Designing a minibinder for Bacillus subtilis single-stranded DNA-binding protein B

An arginine, long and positively charged, sits among hydrophobic neighbours on the last strand of the target, single-stranded DNA-binding protein B from Bacillus subtilis. The binder is a helical minibinder of 82 residues. All structures and binding effects described here are computed predictions, not measurements.

Target sequence: MFNQVMLVGRLTKDPDLRYTSAGAAVAHVTLAVNRSFKNASGEIEADYVNCTLWRKTAENTALYCQKGSLVGVSGRIQTRSYENEEGVNVYVTEVLADTVRFMDPKPREKAAD

Starting binder: SRQAVKDMRQEMKDFRANYVINVRNFLIVGNRYVKEGYKEDKGRGDYILKEMKLLEAEFKETHEATRAEMEAMLAALIAAAQ

Predicted complex (target, then binder):
Amino acid sequence: MFNQVMLVGRLTKDPDLRYTSAGAAVAHVTLAVNRSFKNASGEIEADYVNCTLWRKTAENTALYCQKGSLVGVSGRIQTRSYENEEGVNVYVTEVLADTVRFMDPKPREKAAD
Amino acid sequence: SRQAVKDMRQEMKDFRANYVINVRNFLIVGNRYVKEGYKEDKGRGDYILKEMKLLEAEFKETHEATRAEMEAMLAALIAAAQ
């Protein structure tokens, strides 16, 4: 009934923008999301969350973001599975993004060396 | 059934309570992140906090839409129990 995710994190690599055969833009990104607490060693660990973006959101993220960009994501958990070449079911959990907020100031300022 | 109505009421109470806690934590963490990470760049810090508040507004809209759906489900459960 309820499936909502809100994340703030940094891209682990440049967005991977692609287009489906129907022409819809899609991008797959991975966010490094710091935990709100320290571990026993006093260090803050990160969770690495796969996100899928569609259409205008995908295009804008690819246009304005790169590895290390700070973004906010609002979306939902989506799961899927496939059988690998060894006959083992592989389960994938990802965030399907509804909104992406670009939390770094304009990328050209960052890219201006 | 009447137990289904009771369970839905409890779920709605928990849903609201969890939302309030999560939004408070997000705002506290967000303000701390900006203060500690951007104290020498107030303009960038203010921009980040503004975007965090806009993200929270998207989350609020979804929460309210879901609450309305839960209210409709509760009404249907009440009607079915009569």
């Amino acid at each position: 009934m309820f499936n909502q995710v809100m994340l703030v994190g940094r891209l682990t690599k440049d967005p991977d923008l692609r287009y489906t055969s129907a022409g819809a833009a899609v991008a797959h990104v991975t966010l490094a999301v710091n935990r709100s607490f320290k571990n026993a060693s006093g260090e803050i660990e990160a969770d690495y969350v796969n996100c899928t973006l569609w259409r205008k959101t995908a295009e804008n993220t690819a246009l304005y973001c790169q590895k290390g960009s700070l973004v906010g994501v609002s979306g939902r958990i989506q799961t899927r599975s496939y059988e690998n070449e060894e006959g083992v079911n592989v389960y994938v959990t990802e965030v399907l993004a509804d909104t992406v907020r670009f939390m770094d100031p304009k990328p050209r300022e960052k890219a201006a060396d | 059934s009447r137990q289904a109505v009771k369970d839905m009421r409890q779920e709605m109470k928990d849903f609201r309570a969890n939302y309030v806690i999560n939004v408070r934590n997000f705002l506290i963490v967000g303000n701390r992140y900006v203060k500690e990470g951007y104290k020498e760049d107030k303009g960038r810090g203010d921009y980040i906090l503004k975007e965090m508040k806009l993200l929270e507004a998207e989350f609020k809209e979804t929460h309210e839409a879901t609450r309305a759906e839960m209210e409709a489900m509760l009404a249907a459960l009440i009607a079915a129990a009569q």

Each mutant is made from, and compared with, the current lead, meaning the best design so far.

1. What does Phe59Leu, in helix 2, do to a starting binder that has no reliable pose on the target? It leaves predicted binding about unchanged, and the start remains the current lead. The mutant cannot be placed reliably either, so there are no contacts to interpret.

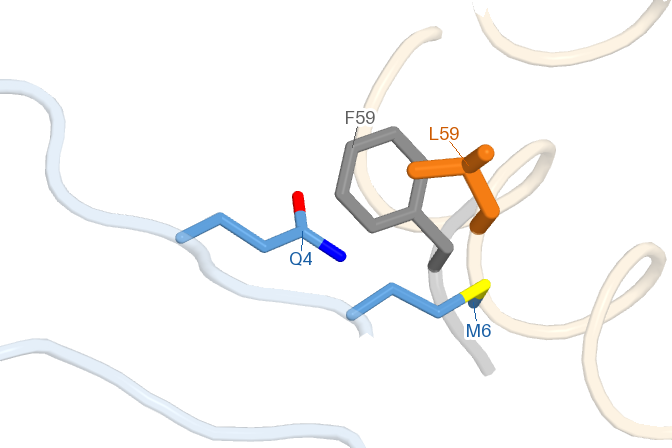
Phe59Leu near target Gln4 and Met6, with the old side chain gray, the new one orange and target residues blue. Each close-up shows one of several predicted models, with close polar atoms joined by dashes; the text follows the consensus of the predictions, so the two can differ.

2. On a budget that covers only improvements, does Ile48Trp, in helix 2 of the same unplaced binder, qualify? It does: predicted binding rises slightly, and this becomes the current lead. Trp48 lies against target Leu70 and Met103 and hydrogen-bonds to the Met103 backbone. Its broad ring may help settle this early design on a hydrophobic patch.

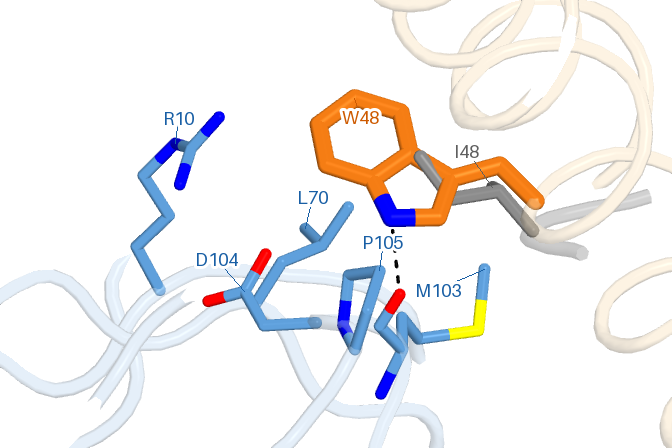
Ile48Trp with target Leu70, Met103 and Asp104.

3. Binder Tyr33 touches target Val8 and Leu70, Tyr47 the stretch from Phe102 to Pro105, Trp48 Leu70 and Met103, and Leu54 Arg101. If Tyr33Met, Tyr47Lys, Trp48Tyr and Leu54Glu are introduced together, is binding predicted to drop? Yes, and the mutant is set aside. Its pose is uncertain, perhaps because it loses aromatic and hydrophobic surface, but no single mutation can be blamed.

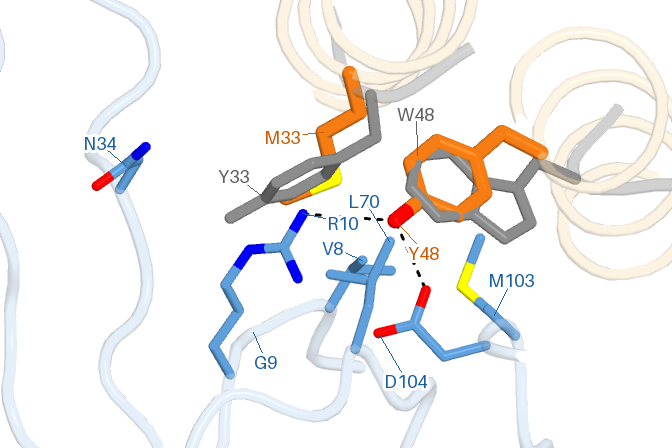
Trp48Tyr and Tyr33Met with target Val8, Leu70 and Met103.

4. Asn22, in binder helix 1, rests on target Met6. How would the binder fare with Asn22Glu? Far better, by prediction, and it becomes the current lead. Glu22 packs against target Val5 and hydrogen-bonds to the Met6 backbone. Binder Glu11 gains a hydrogen bond to the target Phe2 backbone, and Phe15 gains contact with Asn3 and Gln4, though some packing is lost elsewhere. The longer side chain probably reaches a backbone amide and helps align helix 1 with the target's N-terminal segment.

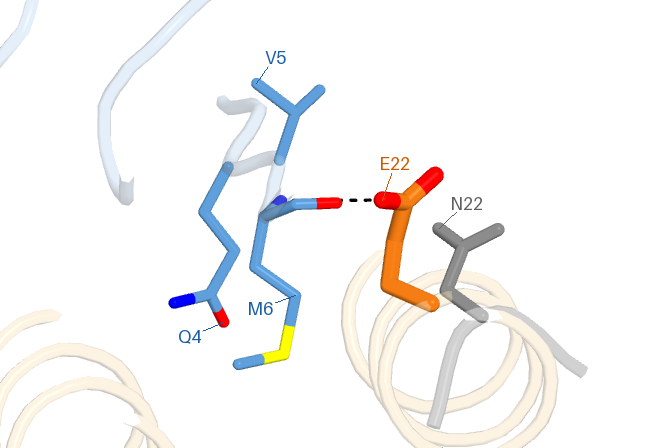
Asn22Glu with target Gln4, Val5 and Met6.

5. Glu58, in binder helix 2, forms a salt bridge with target Arg101. What does Glu58Asp do? It impairs predicted binding and is not kept here. Asp58 retains the bridge and touches target Thr99, but binder Asn25 and Arg32 lose contacts with target Ser36. In this background, the shorter side chain may shift the binder as it reaches for the arginine.

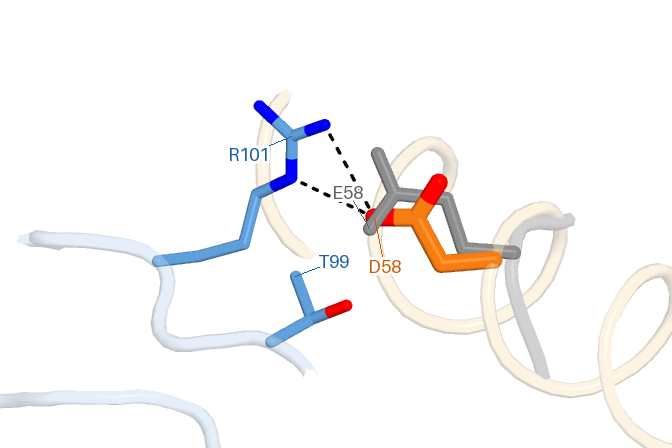
Glu58Asp with target Thr99 and Arg101.

6. Glu51, in binder helix 2, also pairs with target Arg101 and touches Met103. If only improvements are worth making, does Glu51Gln qualify? It doesn't, as predicted binding is about flat, and the current lead stands. Neutral Gln51 keeps the Met103 contact but loses the salt bridge, while binder Arg44 gains one with target Asp104, which may compensate.

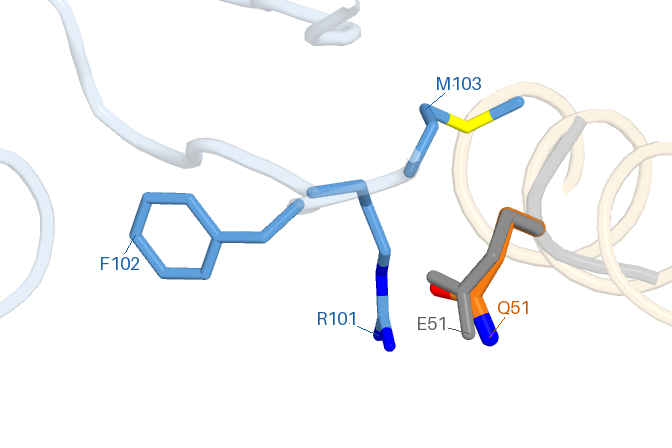
Glu51Gln with target Arg101, Phe102 and Met103.

7. Glu56, in binder helix 2, only grazes target Met6. Assuming Glu56Ile is introduced, is binding expected to fall? Yes, steeply, so it is discarded. Ile56 is just as marginal a contact, yet binder Glu11 and Phe15 lose interactions with the target's N-terminus, while Glu36 and Glu40 gain salt bridges to target Arg10 and Arg108, respectively. The pose seems to shift, for reasons the local contacts do not explain.

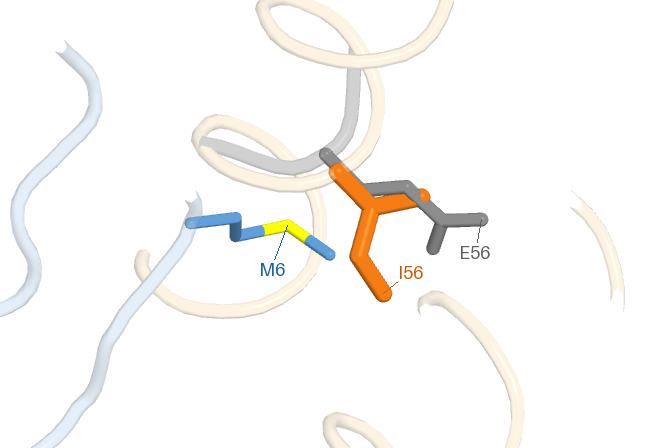
Glu56Ile with target Met6.

8. Phe15, in binder helix 1, nestles against target Phe2, Asn3 and Gln4. How would a binder carrying Phe15Tyr compare? It is predicted to do far worse than the current lead, which stays. Tyr15 keeps only Phe2, and binder Glu11 and Glu22 lose their hydrogen bonds to the target backbone. The added hydroxyl may not fit without displacing helix 1.

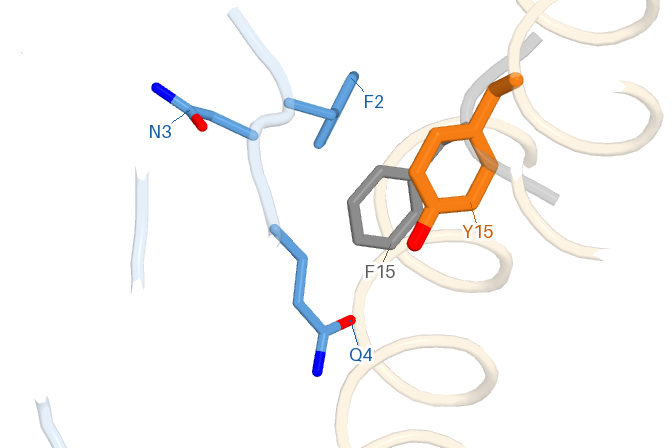
Phe15Tyr with target Phe2, Asn3 and Gln4.

9. Asn25, in binder helix 1, touches and hydrogen-bonds to target Ser36. What is the effect of Asn25Gln? It greatly weakens modelled binding and is dropped. No dependable pose remains. Because glutamine offers the same amide one carbon farther out, reach probably matters here.

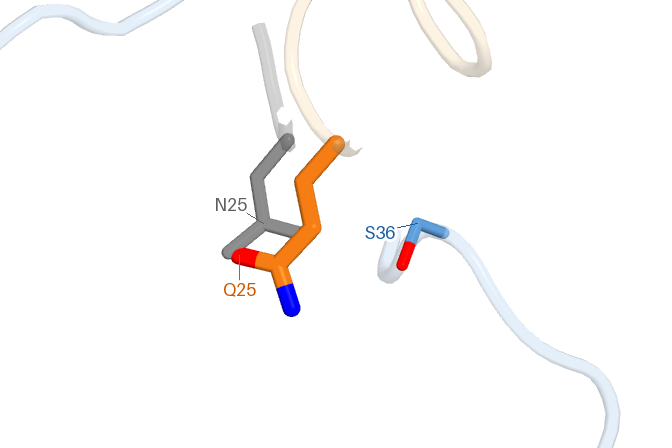
Asn25Gln with target Ser36.

10. Binder Asn18 hydrogen-bonds to the target Gln4 backbone, while Phe26 touches target Met6 and Val8, Tyr33 Val8 and Leu70, and Glu51 Arg101 and Met103. Do Asn18Tyr, Phe26Ile, Tyr33Ile and Glu51Trp together earn a place in a budget reserved for gains? They don't, as predicted binding falls sharply. The binder can no longer be placed with confidence. Lost rings, lost polar contacts and added bulk could each contribute, but their effects cannot be separated.

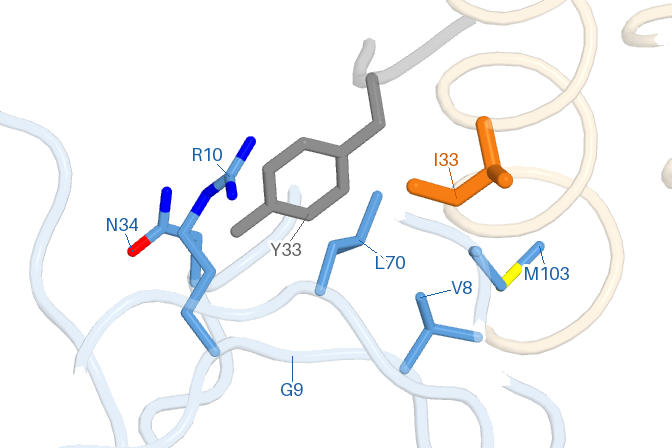
Tyr33Ile with target Val8, Asn34 and Leu70.

11. Val29, in binder helix 1, sits against target Val8, Asn34 and Ser36. With Val29Glu, is binding predicted to drop? Yes, by a large margin, and valine stays. The pose becomes unreliable, plausibly because a longer, charged side chain is costly to bury where a compact hydrophobic one fits.

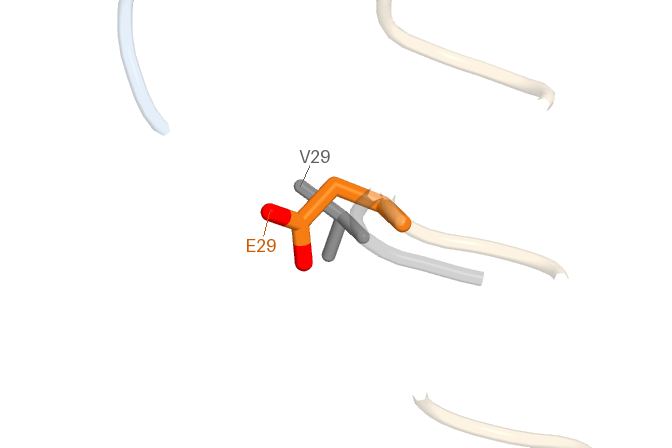
Val29Glu, with the old binder laid onto the new pose.

12. Were the binder to carry Phe15Trp, changing the ring that meets target Phe2, Asn3 and Gln4, how would it fare? Far worse in the prediction, so phenylalanine stays. The mutant has no well-defined placement. Together with the tyrosine result, this suggests there is little room for a larger ring.

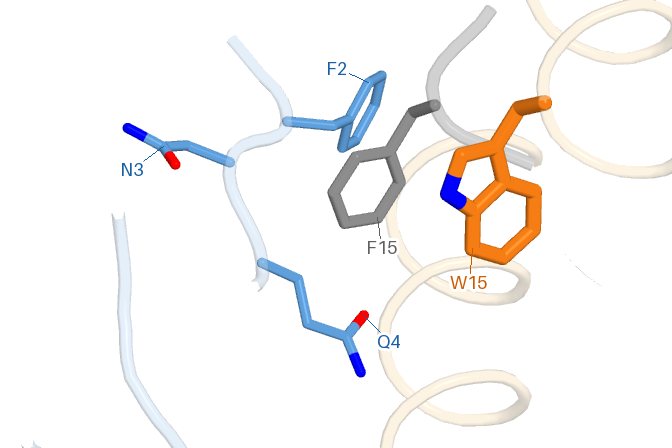
Phe15Trp with target Phe2, Asn3 and Gln4.

13. Leu55, in binder helix 2, fits against target Met6, Gly72, Val73 and Arg101. What does Leu55Trp do? It severely impairs predicted binding and is not carried forward. No trustworthy pose emerges. Leucine likely fills a shallow hollow over the glycine, where tryptophan would prop the helix away from the strands.

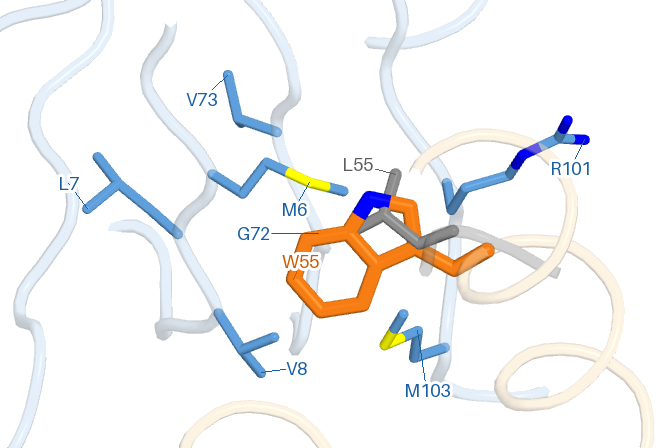
Leu55Trp with target Met6, Gly72, Val73 and Arg101.

14. Binder Leu27, in helix 1, makes no lasting target contact. In helix 2, Trp48 touches target Leu70, Met103 and Asp104, Glu58 pairs with Arg101, and Thr62 just brushes Gln4. Does the combination of Leu27Lys, Trp48Ile, Glu58Asp and Thr62Glu qualify as an improvement worth paying for? It does: predicted binding goes up, and it becomes the current lead. Ile48 holds target Leu70 and Met103 without the backbone hydrogen bond, Asp58 keeps its salt bridge, and binder Arg44 gains one with target Asp104. Lys27 still has no steady partner, and Glu62 sits near the like charge of target Asp98. These contacts do not clearly explain the gain, and no mutation can take sole credit. Since Glu58Asp alone fares worse and Trp48Ile undoes an earlier slight gain, context probably matters.

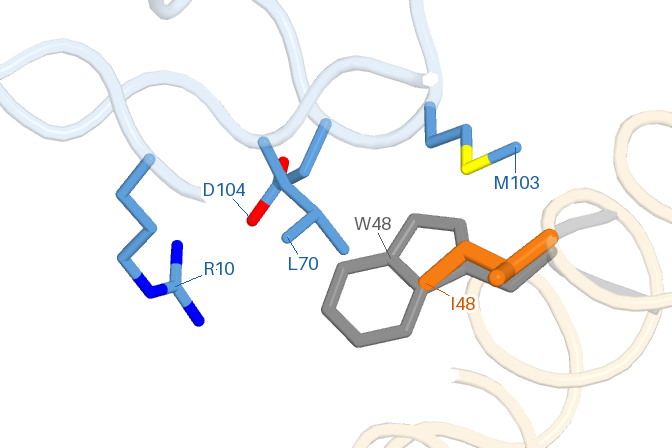
Trp48Ile with target Leu70, Met103 and Asp104.

This last mutant is the best design overall, with a confidently modelled interface and far better predicted binding than the start. It carries Asn22Glu, Leu27Lys, Glu58Asp and Thr62Glu, with position 48 back at isoleucine.

Final binder: SRQAVKDMRQEMKDFRANYVIEVRNFKIVGNRYVKEGYKEDKGRGDYILKEMKLLEADFKEEHEATRAEMEAMLAALIAAAQ

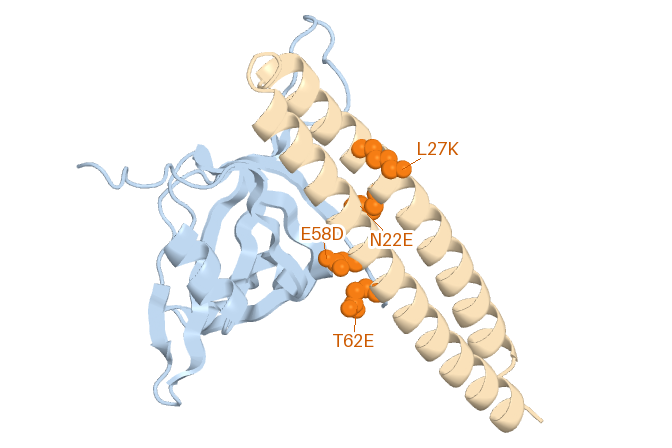
The final complex, with the target pale blue, the binder pale orange and side chains that differ from the start as orange spheres.

What does this target want from a binder? Along helix 1, the predictions favor a close fit to the target's N-terminal segment. Glutamate at binder position 22, the clearest single gain, hydrogen-bonds to the target backbone, as does Glu11, with phenylalanine at 15 packing between them. Farther along, they favor a short amide at 25 for target Ser36 and a small hydrophobic side chain at 29. Binder Phe26 and Tyr33 cover target Val8, although neither is tested alone.

Along helix 2, the predictions favor leucine at 55 over target Gly72 and a hydrophobic residue at 48, isoleucine or tryptophan, against target Leu70 and Met103. Acids at binder positions 51 and 58 meet target Arg101, though glutamine serves about equally at 51 and the preferred length at 58 seems to depend on the other mutations.

The predictions argue against larger rings at binder position 15, a longer amide at 25, a negative charge at 29 and a bulky aromatic at 55. They also favor keeping Glu56 over isoleucine, even though that position hardly reaches the target.